The target was a STAS/SEC14 domain-containing protein from Sphingomonas, with the sequence: MYRVRFRKDLNLLDIEWLAMFEPDRVGDYARKLRDEFDAEGFVPGYLLRMDMRRSGVQAQEAVRAFRRHFAGFPQASRIAVVTESAIARMQVRREMTQPYLRIFERAEGALTWLLRR

The starting nanobody, numbered sequentially along its chain, was: EVQLVESGGGLVQPGGSLRLSCAASGFTFSSYHMSWVRQAPGKGLEWVAVILYDGDMADYVDSVKGRFTISRDNAKKSLYLQMNSLRAEDTAVYYCARIDVRETYGKGDAFDVRGQGTLVTVSS

Computed backbone of the complex, before any changes:
């Protein structure tokens, strides 16, 4: 389960993951998110916050599914990941190499950084 | 049956070193991220270090960075903690733990502690 908010006023895609994903559900999530992304008029260069605090660490099979299904997703200009898990932090660093990705323990600090400029 | 057996604790002077070991059995060791956690007298559990299932990356609580090194040998089903420059504040029972990826609840990783632990006492 997850929550997605498209904040057009901020050019922000704001996502909260509420549970671990089953690997065979990642494709449906990616497809639904892309449809909503397009319907909301978002384009590459948006801001992304990914709050992973409630979902925690993903299984390795789910991580591989995310890589597959999100490979062609439009690129953000900044990505803030929110997690208190050392394992999740290491998974993110290993799997996501964007130069504008930063990891935060608190959602407020992540948002402040995303909106700074 | 999942078993984690800690060893290598003891009494050591400040500035000394110890190497802790954890022997794992009853599960596929190489499929699990692992951790050392500790419990000081009268305190709750504190995670000390974590290591990915394949040993590729590790991380540490700030108070031990640069002094402690976590490592694993998947062929021997063993987890280790090299502790250098020990301080009185490191006195605790140290436990080996599996990381349960399905049990994270907003405060980081869920630690599956099974063993009796090994006591480390740092005292002059």
């Amino acid at each position: 389960m997850y929550r997605v908010r498209f904040r057009k006023d901020l050019n922000l895609l704001d996502i909260e993951w509420l549970a671990m994903f089953e690997p065979d559900r990642v494709g449906d999530y990616a497809r639904k998110l892309r449809d909503e992304f397009d319907a909301e008029g978002f384009v590459p260069g948006y801001l992304l916050r990914m709050d992973m605090r409630r979902s925690g660490v993903q299984a390795q099979e789910a991580v591989r599914a995310f890589r597959r299904h999100f490979a062609g997703f439009p690129q953000a200009s900044r990505i803030a990941v929110v997690t208190e898990s050392a394992i999740a932090r290491m998974q993110v660093r290993r799997e996501m190499t964007q130069p504008y990705l930063r990891i935060f323990e608190r959602a407020e600090g992540a948002l402040t950084w995303l909106l700074r400029r | 049956e999942v078993q984690l057996v800690e060893s290598g604790g003891g009494l050591v002077q400040p500035g000394g070193s110890l190497r802790l070991s954890c022997a794992a059995s009853g599960f596929t060791f190489s499929s699990y991220h692992m951790s050392w956690v500790r419990q000081a007298p009268g305190k709750g559990l504190e995670w000390v270090a974590v290591i990915l299932y394949d040993g590729d990356m590790a991380d540490y609580v700030d108070s031990v960075k640069g002094r402690f090194t976590i490592s694993r040998d998947n062929a021997k089903k063993s987890l280790y903690l090299q502790m250098n420059s020990l301080r009185a504040e490191d006195t605790a029972v140290y436990y080996c733990a599996r990381i349960d990826v399905r049990e994270t609840y907003g405060k980081g990783d869920a630690f599956d502690v099974r063993g009796q632990g090994t006591l480390v006492t740092v005292s002059s």

All structures and binding effects here were predicted by a model, and experiments might show otherwise.

The first candidate changed the nanobody's tyrosine 53, in CDR2, to proline, and was expected to be a weaker binder than the start. Proline removed an aromatic side chain and restricted the backbone, but neither design could be placed reliably on the target, so no lost contact could be blamed.

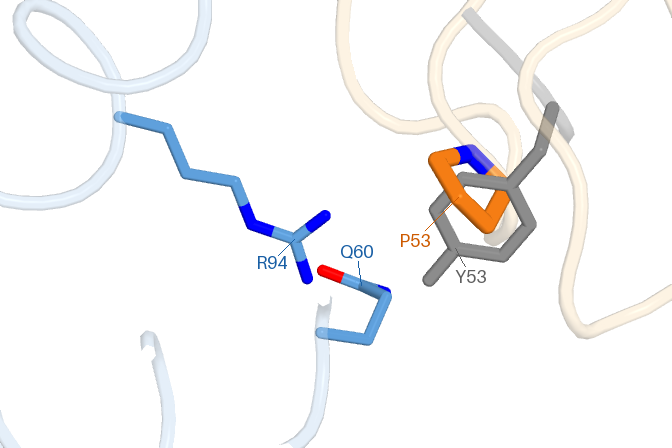
Tyrosine 53 to proline is shown near target Gln60 and Arg94, with the old side chain gray, the new one orange and target residues blue. Only one of the repeated predictions is pictured each time, with dashes for its possible hydrogen bonds; the description keeps to bonds found in a majority of the models.

Changing tyrosine 53 to asparagine also gave a weaker predicted binder. The small amide could still form hydrogen bonds, so the ring may have been what both replacements lacked, though the binding mode remained uncertain.

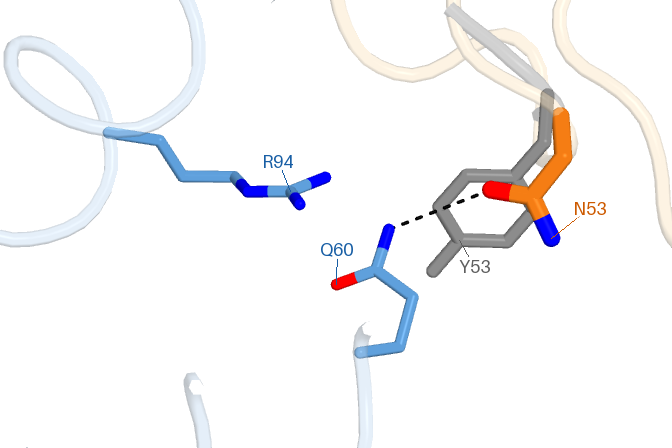
Tyrosine 53 to asparagine is shown with target Gln60 and Arg94.

In CDR3, aspartate 109 to isoleucine was expected to weaken binding. It exchanged a negative charge for a branched hydrocarbon, but there was no dependable model of the complex to explain the result.

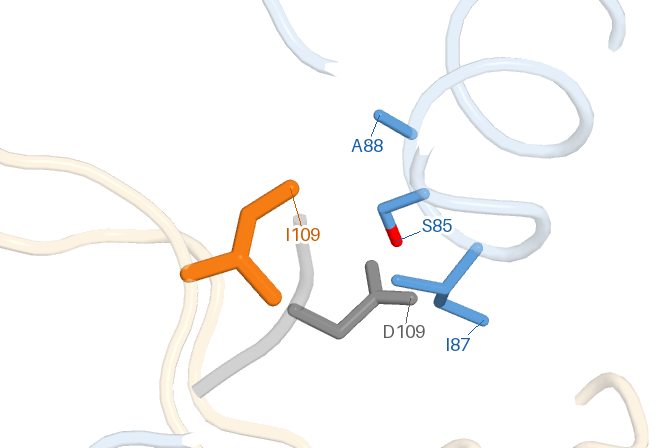
Aspartate 109 to isoleucine is shown with target Ser85, Ile87 and Ala88, the old binder laid onto the new pose.

With arginine 102 changed to methionine, also in CDR3, the nanobody was again expected to be a weaker binder. The side chain stayed long and flexible but lost its positive charge, and the docking was too uncertain to identify a partner for either residue.

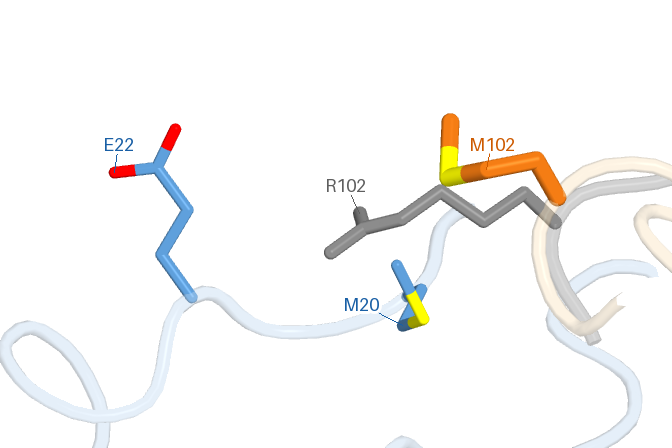
Arginine 102 to methionine is shown with target Met20 and Glu22.

The next candidate combined two CDR3 changes, isoleucine 99 to leucine and aspartate 109 to glutamine, and was predicted to bind more weakly. One moved a side-chain branch and the other removed a charge. Their effects could not be separated, and no trustworthy contacts emerged.

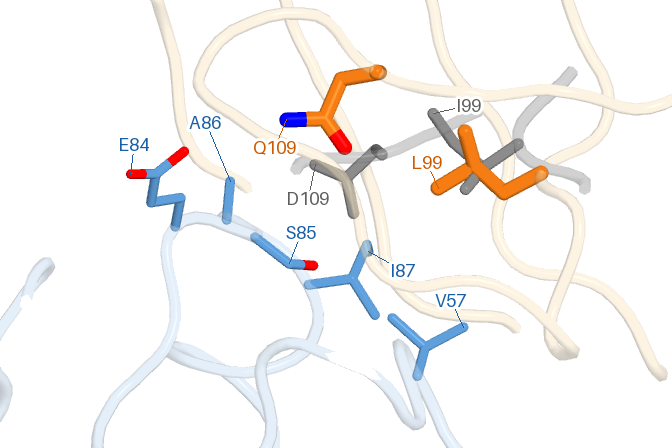
Isoleucine 99 to leucine and aspartate 109 to glutamine are shown with target Val57 and Glu84 through Ile87.

Aspartate 109 to leucine, on its own, likewise made for a weaker expected binder. Its placement on the target was too doubtful to suggest why, and the starting sequence remained the working design.

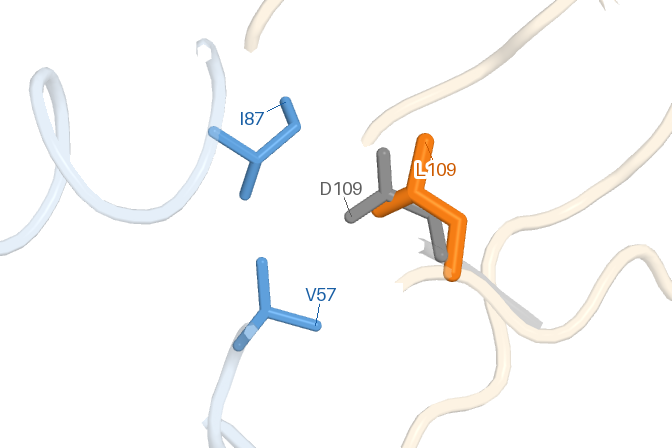
Aspartate 109 to leucine is shown with target Val57 and Ile87, the old binder laid onto the new pose.

When valine 101 in CDR3 became isoleucine, the candidate was expected to be a stronger binder. The nanobody now settled into a credible orientation, with Ile101 resting against Val57 and Ala59 in a target loop. One extra carbon plausibly let it reach these small nonpolar side chains and anchor CDR3. This became the working design.

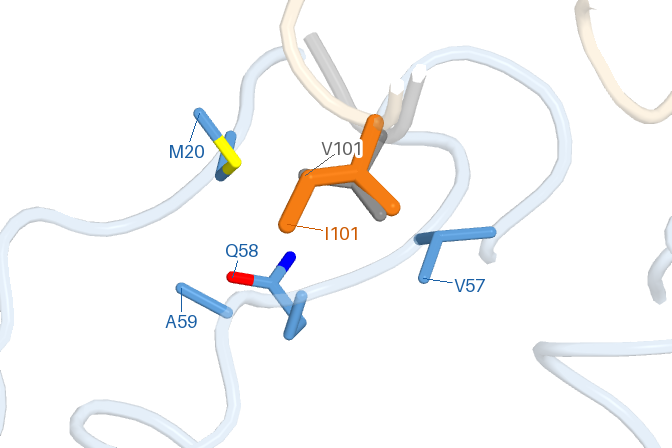
Valine 101 to isoleucine is shown with target Met20, Val57, Gln58 and Ala59.

Aspartate 109 to leucine was then tried in this background, and the prediction was a far weaker binder. In the working design, Asp109 hydrogen-bonded to target Ser85 and the backbone of Ala86 while lying against Ile87. Such a spot, at the start of a helix, generally suits a carboxylate. Leucine's side chain could make none of those hydrogen bonds, which may be why the orientation became uncertain again.

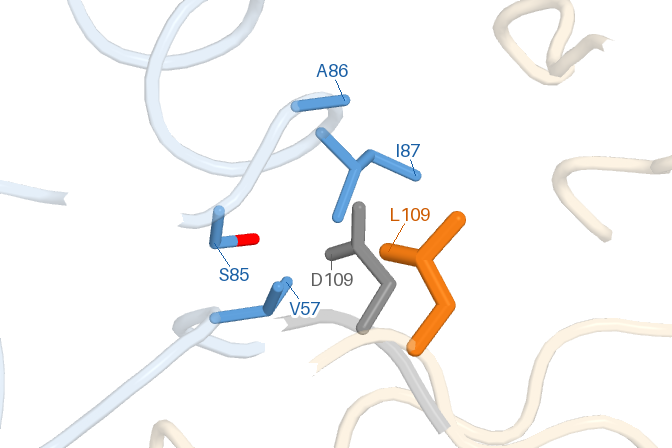
Aspartate 109 to leucine is shown with target Val57, Ser85, Ala86 and Ile87.

In CDR1, histidine 33 to proline was expected to produce a much weaker binder. His33 had leaned on target Ile87, whereas the proline variant had no well-defined position on the target. Either the lost contact or strain in the nanobody's backbone could have been responsible.

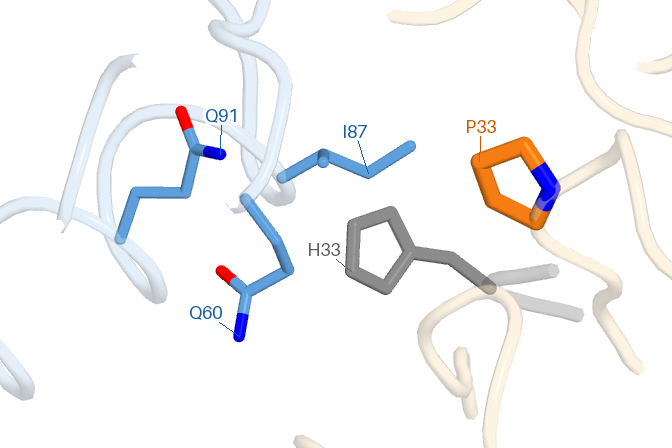
Histidine 33 to proline is shown with target Gln60, Ile87 and Gln91.

Aspartate 109 to isoleucine, now alongside Ile101, also gave a far weaker predicted binder. Like leucine, isoleucine could not replace the hydrogen bonds to target Ser85 and Ala86, and the complex was no longer modelled reliably. In this background, added nonpolar surface apparently did not compensate.

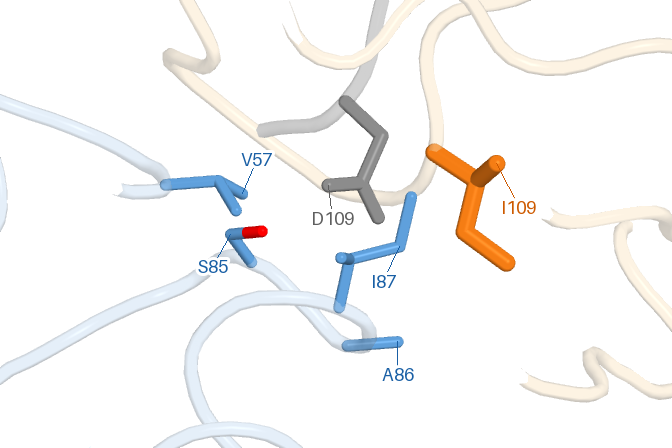
Aspartate 109 to isoleucine is shown with target Val57, Ser85, Ala86 and Ile87.

A candidate changing threonine 104 to leucine, in CDR3, was expected to be a much weaker binder. Thr104 had only grazed target Ser55, Gly56 and Val57, yet with leucine the defined binding mode disappeared. Such light contact hardly explained so large a loss, although there may have been too little room for a longer side chain.

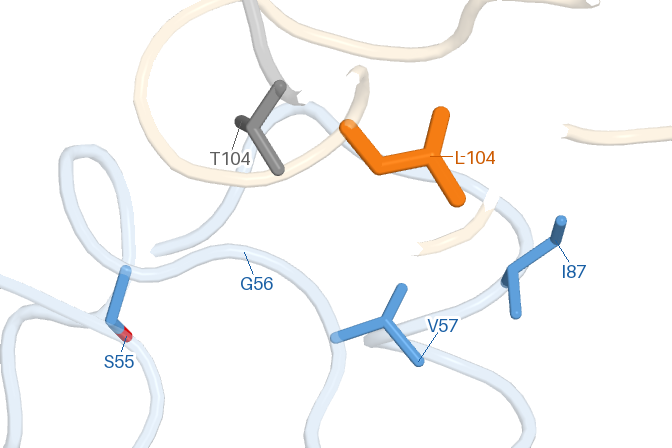
Threonine 104 to leucine is shown with target Ser55, Gly56, Val57 and Ile87.

Further along CDR3, glycine 106 to proline weakened the predicted binding. Gly106 had just brushed target Arg53, and the variant could not be positioned with confidence. Glycine permits backbone angles that proline forbids, so loop shape probably mattered more than that contact.

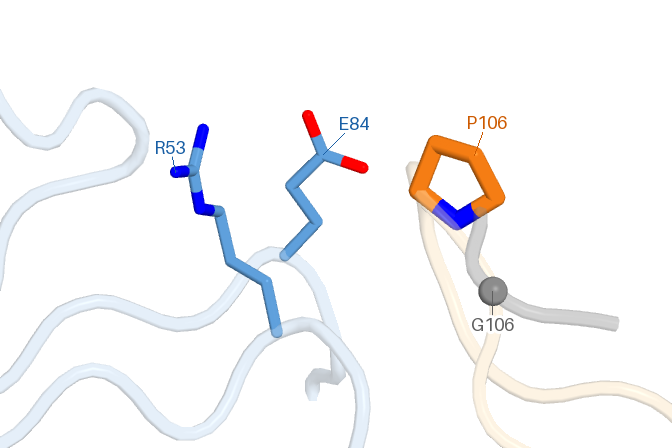
Glycine 106 to proline is shown with target Arg53 and Glu84, the variant laid onto the earlier design's pose.

Next door, tyrosine 105 to arginine yielded a candidate expected to be a stronger binder. Neither side chain held a steady contact with the target, but the nanobody's Asp109 gained a hydrogen bond to the backbone of target Ile87. The benefit may therefore have been indirect, through the way CDR3 sat. Arg105 joined Ile101 in the working design.

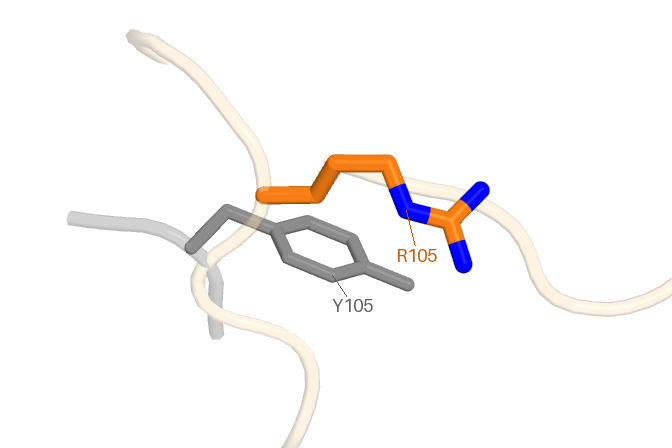
Tyrosine 105 to arginine is shown with no target residue close enough to be drawn.

Two CDR3 changes then came together, aspartate 100 to asparagine and aspartate 109 to isoleucine, and a stronger binder was predicted. Position 100 had no lasting contact with the target before or after. Position 109 gave up its hydrogen bonds to target Ser85 and the backbones of Ala86 and Ile87, along with its packing against Ser85, keeping only the nonpolar contact with Ile87. Elsewhere, the nanobody's Asp59 came against target Ala86, while its His33 left target Ile87.

Those shifts suggested that the nanobody had reseated somewhat. Isoleucine at 109 had twice been unfavorable, so its effect seemed to depend on its neighbors, now including Asn100 and Arg105. Neither change could be credited alone, and both were carried into the working design.

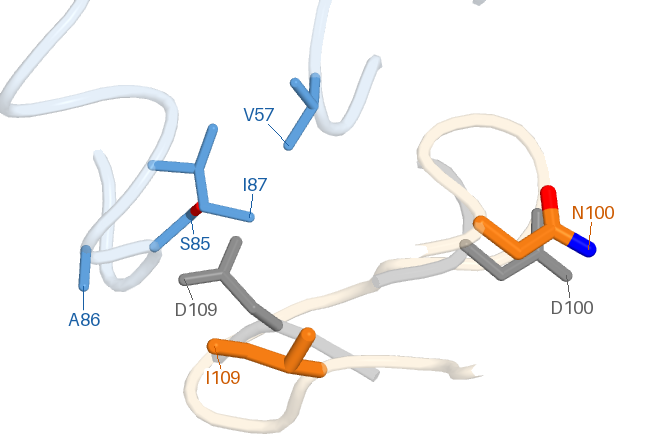
Aspartate 100 to asparagine and aspartate 109 to isoleucine are shown with target Val57, Ser85, Ala86 and Ile87.

Another pair, arginine 105 to tyrosine and isoleucine 109 to aspartate, was expected to give a far weaker binder. Arg105 by now skimmed target Arg54, Ser55 and Gly56, and the restored tyrosine made similarly faint contact with Met20, Arg54 and Ser55. Asp109 stayed against target Ile87 and recovered the hydrogen bond to Ser85, though not those to the backbone, and the nanobody's His33 returned to target Ile87. These contacts did not account for the size of the loss. Asn100 was evidently not enough to sustain the gain, but the cost could not be divided between the two reversals, and neither was kept.

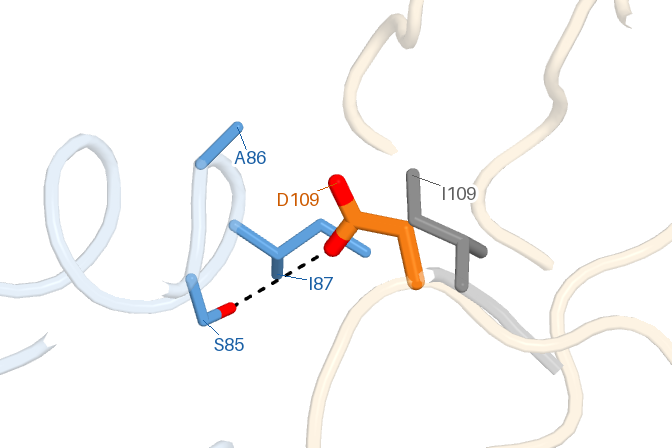
Isoleucine 109 to aspartate is shown with target Ser85, Ala86 and Ile87.

With threonine 104 changed to valine, the nanobody was expected to be a weaker binder than the working design. Both residues sat against target Val57, but the nanobody's Ile109 lost its contact with target Ile87. Valine has nearly threonine's shape, with a methyl in place of the hydroxyl. Since leucine had also been unfavorable here, that hydroxyl may have helped to hold the loop in position.

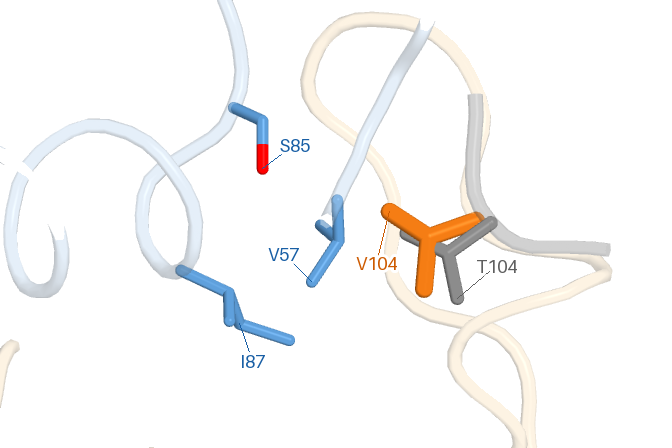
Threonine 104 to valine is shown with target Val57, Ser85 and Ile87.

The best design overall thus carried aspartate 100 to asparagine, valine 101 to isoleucine, tyrosine 105 to arginine and aspartate 109 to isoleucine. It was expected to be a far stronger binder than the start, with an interface modelled at moderate confidence.

Its sequence was: EVQLVESGGGLVQPGGSLRLSCAASGFTFSSYHMSWVRQAPGKGLEWVAVILYDGDMADYVDSVKGRFTISRDNAKKSLYLQMNSLRAEDTAVYYCARINIRETRGKGIAFDVRGQGTLVTVSS

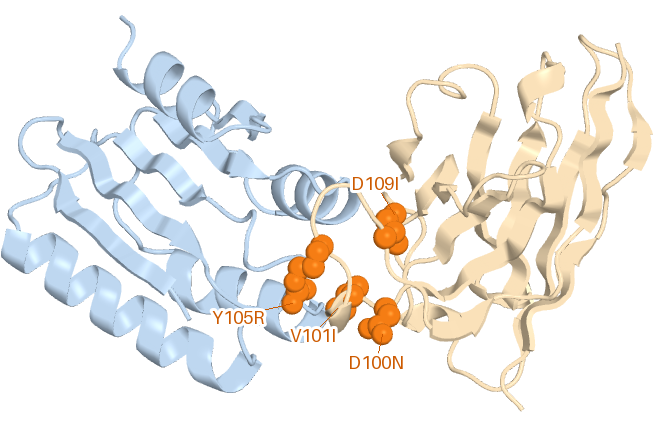
The whole final complex is shown with the target pale blue, the binder pale orange and the side chains that differ from the start as orange spheres.

For this target, the predictions favored nonpolar coverage of two patches. On the target's loops, the nanobody's Ile101 met Met20, Val57 and Ala59, while Thr104 also lay against Val57. On the target's helix, Ile87 was covered by the nanobody's Val50, Ile99 and Ile109, Met90 by its Val50, Leu52, Met57 and Asp59, and Ala86 by Asp59 and the framework residue Trp47. Complementary charges accompanied these patches: the nanobody's Asp54 and Asp56 formed salt bridges with target Arg94, its Arg102 with target Glu22, and its Lys107 with target Glu105. Many of these positions were never varied, so their importance rested on the modelled structure alone.

Among the positions tested, the predictions favored isoleucine over valine at 101, a small hydroxyl-bearing threonine at 104, arginine at 102 and 105, and tyrosine at 53, where it met target Gln60. They disfavored proline at 33, 53 and 106, loss of the charge at 102, and leucine or valine at 104. At 109 the preference depended on context: a hydrogen-bonding aspartate was favored in the earlier loop, and isoleucine against target Ile87 only in the company of Asn100 and Arg105.